Biochemist: The target is large ribosomal subunit protein eL27: MGKFMKPGKVVLVLAGRYSGRKAVIVKNIDDGTSDRPYSHALVAGIDRYPRKVTAAMGKKKIAKRSKIKSFVKVYNYNHLMPTRYSVDIPLDKTVVNKDVFRDPALKRKARREAKVKFEEKYKTGKNKWFFQKLRF

The starting antibody Fv, numbered sequentially along each chain, is: VH: QVQLQQSGSEMARPGASVKLPCKASGDIYTVYLIHWVKQRHGHGPEWIGNILSLDGVTNYAEKFKNKVTLTVDRSSRTVYMHLSRLTSEDSAVYYCTRQEFRSGLYYWGQGTSLTVSS VL: DILMTQTPLSLPVSLGDQASISCRSSQNLVDDDGETFLEWYLQRPGQSPKLLIYKASNRFSGVPDRFSGSGSGTDFTLKISRVEAEDLGIYYCFQSFLRPYTFGGGTKLEIK

Structural biologist: All structures and binding outcomes here are computational estimates, and none has been measured.

Biochemist: How would binding shift with heavy-chain serine 103 to valine?

Structural biologist: It would likely weaken, so we keep the starting design. Neither residue steadily touches the target, but nearby heavy-chain Phe101 loses its backbone hydrogen bond to target Ser19. Branched valine may distort the loop.

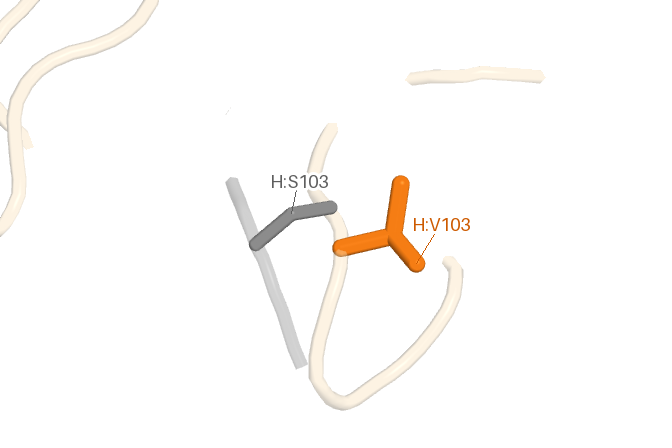
Heavy-chain serine 103 to valine, old side chain gray and new orange, with no target residue (blue elsewhere) close enough to draw. Here and below, any dashes link polar atoms that lie close in one sampled model; the description keeps to bonds found in a majority of the models.

Biochemist: Is binding impaired by heavy-chain leucine 54 to threonine plus light-chain arginine 99 to threonine?

Structural biologist: No, predicted binding is greatly enhanced, and this becomes the working design. Heavy-chain position 54 lets go of target Thr83 and Trp129. Light-chain Thr99 still rests against target Asn78, without arginine's hydrogen bonds. Meanwhile, light-chain Tyr101 gains a hydrogen bond to that asparagine, light-chain Glu35 gains one to target Arg17's backbone, and heavy-chain Asp55 forms a salt bridge with target Arg84. Smaller side chains may let their neighbours settle, but this mutant cannot separate the swaps.

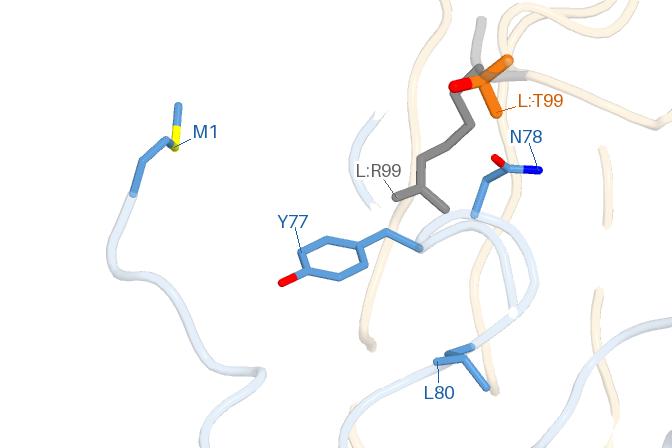
Light-chain arginine 99 to threonine, with target Met1, Tyr77, Asn78 and Leu80.

Biochemist: Could you explain how heavy-chain tyrosine 29 to lysine plus light-chain phenylalanine 37 to isoleucine affects recognition?

Structural biologist: Predicted recognition suffers badly. Heavy-chain Tyr29 only grazes target Arg135, whereas light-chain Phe37 lies against target Ala15, Gly16 and His79. The mutant cannot be placed reliably, so its contacts are unknown.

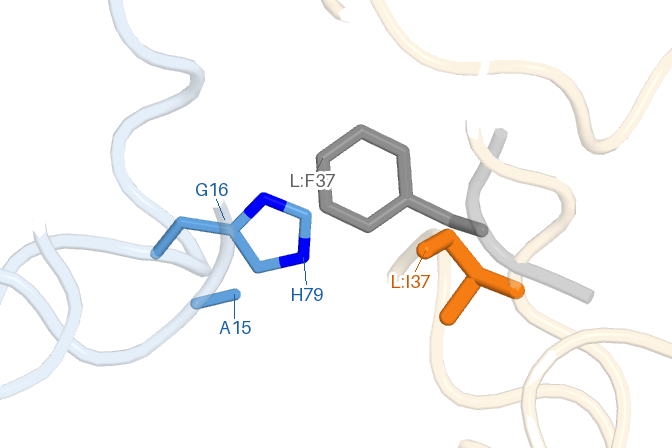
Light-chain phenylalanine 37 to isoleucine, with target Ala15, Gly16 and His79.

Biochemist: Rate heavy-chain aspartate 27 to glutamate plus light-chain phenylalanine 97 to tyrosine: helps, hurts, or neutral?

Structural biologist: It hurts predicted binding greatly. Glutamate loses aspartate's salt bridge to target Arg135, and heavy-chain Thr30 and Val31 lose contacts with the target's C-terminal tail. Tyrosine keeps the backbone hydrogen bonds and adds another, but loses phenylalanine's packing against target Tyr38. Either swap could be responsible.

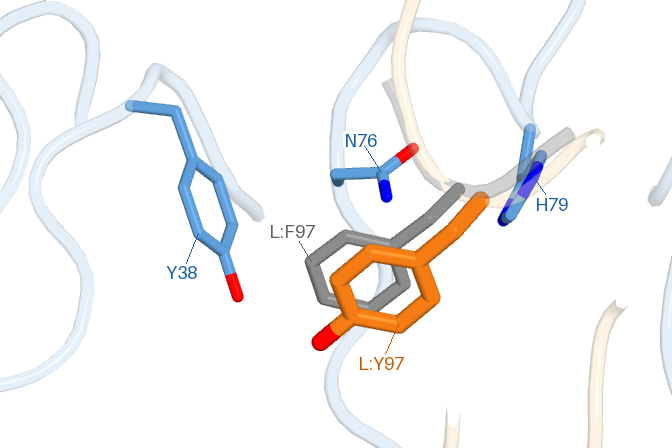
Light-chain phenylalanine 97 to tyrosine, with target Tyr38, Asn76 and His79.

Biochemist: Does heavy-chain tyrosine 29 to serine make this a weaker binder?

Structural biologist: Yes, it is predicted to be weaker. Serine only brushes target Arg135 and Phe136, while heavy-chain Thr30 leaves Phe136 and heavy-chain Val31 loses its backbone hydrogen bond with Arg135. Tyrosine may help position those neighbours.

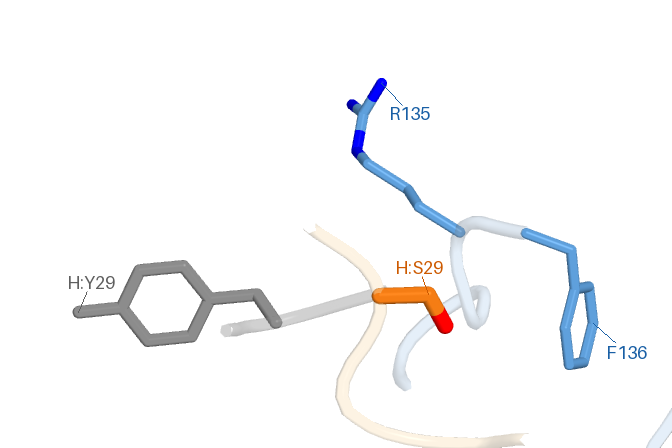
Heavy-chain tyrosine 29 to serine, with target Arg135 and Phe136.

Biochemist: How would heavy-chain valine 57 to tryptophan change engagement?

Structural biologist: It weakens modelled engagement. Both residues sit against target Met81 and Pro82, but heavy-chain Asp55 loses its salt bridge to target Arg84. The bulky ring may displace the loop.

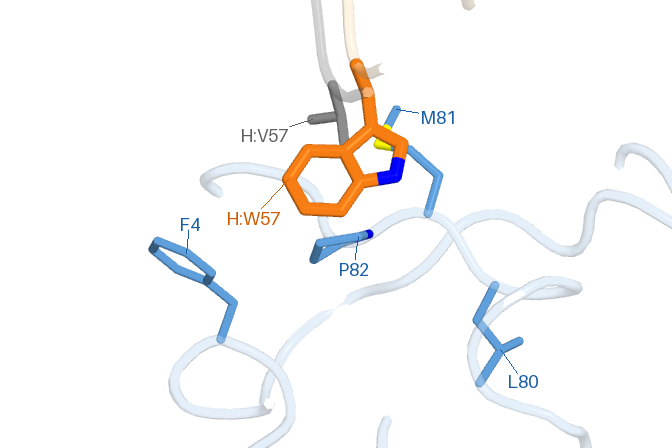
Heavy-chain valine 57 to tryptophan, with target Phe4, Leu80, Met81 and Pro82.

Biochemist: How would binding shift with light-chain serine 96 to asparagine?

Structural biologist: It is expected to strengthen, and the swap joins the working design. Both residues hydrogen-bond to target His79 through their backbone, so the contacts do not explain the gain.

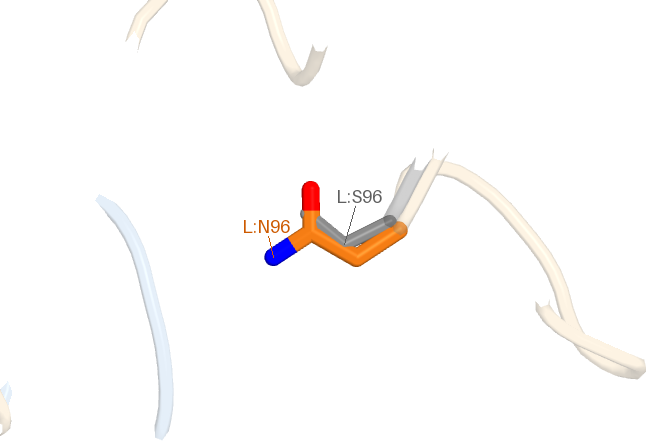
Light-chain serine 96 to asparagine, with no target residue close enough to draw.

Biochemist: Is binding impaired by heavy-chain tyrosine 29 to serine plus heavy-chain threonine 54 to leucine?

Structural biologist: No, predicted binding is roughly preserved, and the working design stays. Serine now hydrogen-bonds to target Arg135's backbone and meets target Phe136, while leucine reaches target Trp129. These gains may offset the tail contacts lost by heavy-chain Asp27, Thr30 and Val31.

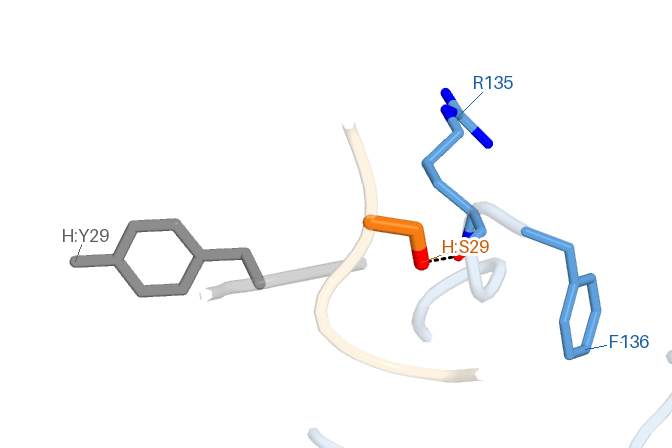
Heavy-chain tyrosine 29 to serine, the old binder laid onto the new pose, with target Arg135 and Phe136.

Biochemist: I wonder how heavy-chain glutamate 100 to lysine plus heavy-chain phenylalanine 101 to leucine affects recognition.

Structural biologist: Recognition is predicted to suffer greatly. Leucine keeps phenylalanine's packing with target Ser19 and Phe136, but loses Leu14, Gly20 and the hydrogen bond to Ser19, suggesting that the broad ring fits better. Neither residue at heavy-chain position 100 makes steady contact, though adding positive charge may also matter against this basic target.

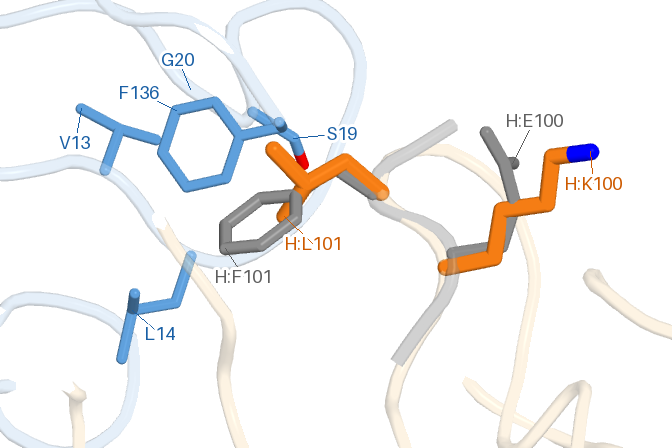
Heavy-chain glutamate 100 to lysine and phenylalanine 101 to leucine, with target Leu14, Ser19, Gly20 and Phe136.

Biochemist: Does light-chain threonine 99 to phenylalanine help, hurt, or do neither?

Structural biologist: It hurts computed binding severely. Both residues touch target Asn78, so the contacts offer no clear reason. A large nonpolar ring may suit this polar spot poorly.

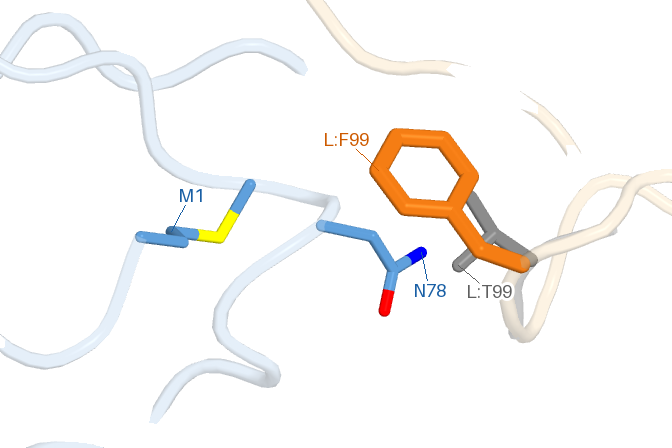
Light-chain threonine 99 to phenylalanine, with target Met1 and Asn78.

Biochemist: Does heavy-chain threonine 54 to leucine alone make a weaker binder?

Structural biologist: Not weaker, just about equivalent in the predictions, so threonine stays. Leucine regains target Thr83 and Trp129, while some packing with target Tyr38, Leu134 and Phe136 disappears elsewhere. This suggests that the earlier large gain comes mainly from light-chain Thr99.

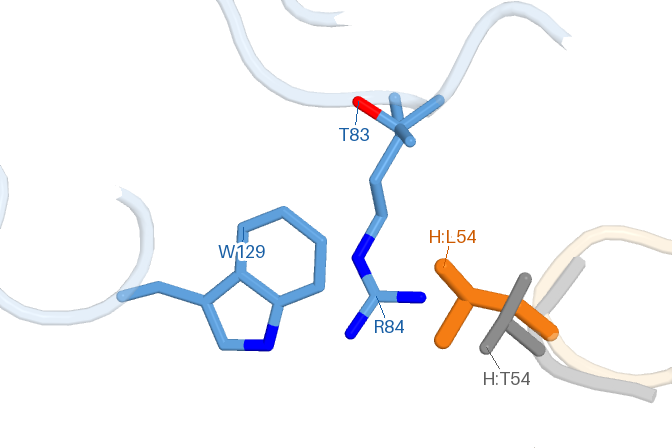
Heavy-chain threonine 54 to leucine, with target Thr83, Arg84 and Trp129.

Biochemist: How would heavy-chain tyrosine 29 to serine plus light-chain threonine 99 to phenylalanine change engagement?

Structural biologist: It weakens predicted engagement. Serine again engages target Arg135 and Phe136 as its neighbours lose contacts there, and phenylalanine stays against target Asn78. Given its effect alone, phenylalanine is the likelier cause, though this drop is smaller.

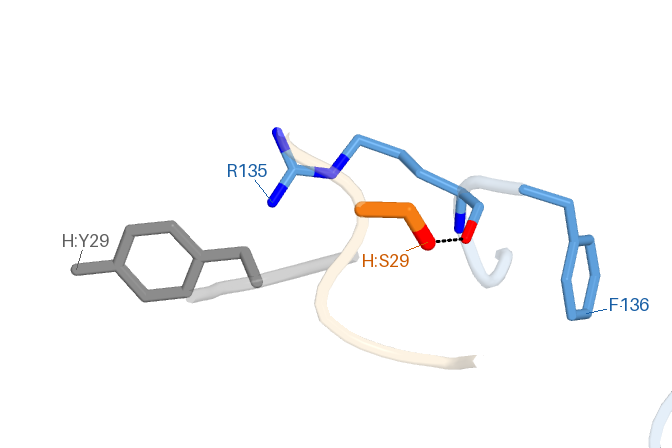
Heavy-chain tyrosine 29 to serine, the old binder laid onto the new pose, with target Arg135 and Phe136.

Biochemist: How would binding shift with heavy-chain phenylalanine 101 to histidine plus light-chain threonine 99 to tyrosine?

Structural biologist: It is expected to weaken sharply. The smaller, more polar histidine holds none of phenylalanine's contacts with target Leu14, Ser19, Gly20 and Phe136. Tyrosine touches target Met1 as well as Asn78, but puts a ring where phenylalanine fares poorly. Both swaps may contribute.

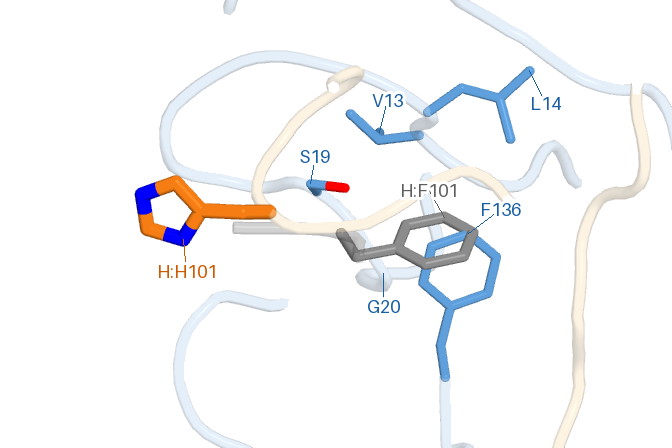
Heavy-chain phenylalanine 101 to histidine, with target Leu14, Ser19, Gly20 and Phe136.

Biochemist: Is binding impaired by light-chain phenylalanine 37 to isoleucine alone?

Structural biologist: Yes, predicted binding is severely impaired, and no dependable placement emerges. Isoleucine probably cannot replace the flat ring against target Ala15, Gly16 and His79. This swap could by itself account for the earlier loss alongside heavy-chain Lys29.

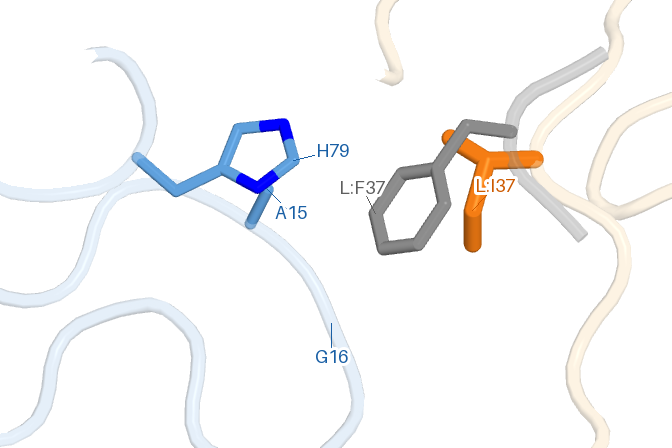
Light-chain phenylalanine 37 to isoleucine, the mutant laid onto the earlier design's pose, with target Ala15, Gly16 and His79.

Biochemist: What does light-chain phenylalanine 97 to serine plus light-chain threonine 99 to glutamine do to recognition?

Structural biologist: Modelled recognition suffers greatly, and the mutant's position is too uncertain to assign contacts. Removing the ring beside target Tyr38 is a plausible cause, but replacing threonine beside target Asn78 could also matter.

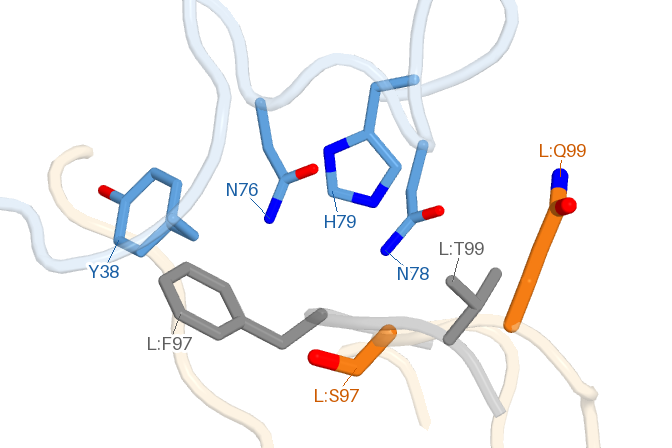
Light-chain phenylalanine 97 to serine and threonine 99 to glutamine, with target Tyr38, Asn76, Asn78 and His79.

Biochemist: Which design is best overall?

Structural biologist: The one carrying heavy-chain Thr54 with light-chain Asn96 and Thr99, predicted to bind far better than the start: VH: QVQLQQSGSEMARPGASVKLPCKASGDIYTVYLIHWVKQRHGHGPEWIGNILSTDGVTNYAEKFKNKVTLTVDRSSRTVYMHLSRLTSEDSAVYYCTRQEFRSGLYYWGQGTSLTVSS VL: DILMTQTPLSLPVSLGDQASISCRSSQNLVDDDGETFLEWYLQRPGQSPKLLIYKASNRFSGVPDRFSGSGSGTDFTLKISRVEAEDLGIYYCFQNFLTPYTFGGGTKLEIK

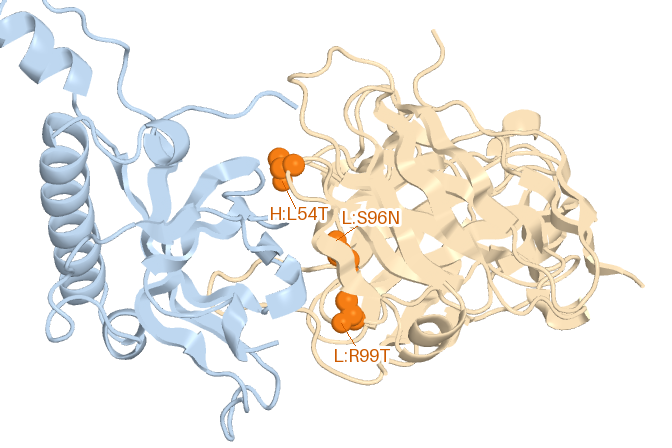
The whole final complex, target pale blue and binder pale orange, with side chains that differ from the start as orange spheres.

Biochemist: What does this target want from a binder?

Structural biologist: The predictions favor phenylalanine at light-chain 37, against target Ala15, Gly16 and His79. They also favor it at heavy-chain 101, against target Leu14 and Phe136, and at light-chain 97, against target Tyr38, though that evidence comes from double swaps. They prefer compact threonine at light-chain 99 and asparagine at light-chain 96, while heavy-chain 54 accepts threonine or leucine.

Around these, acidic residues meet the target's positive charges: heavy-chain Asp27 and Asp55 pair with target Arg135 and Arg84, and light-chain aspartates 31 to 33 with target Arg36, Lys73 and Lys107.

The predictions disfavor aromatic rings at light-chain 99, tryptophan at heavy-chain 57 and valine at heavy-chain 103. Serine at heavy-chain 29 brings no net gain, and shows how changing a residue that hardly touches the target can cost its neighbours their contacts.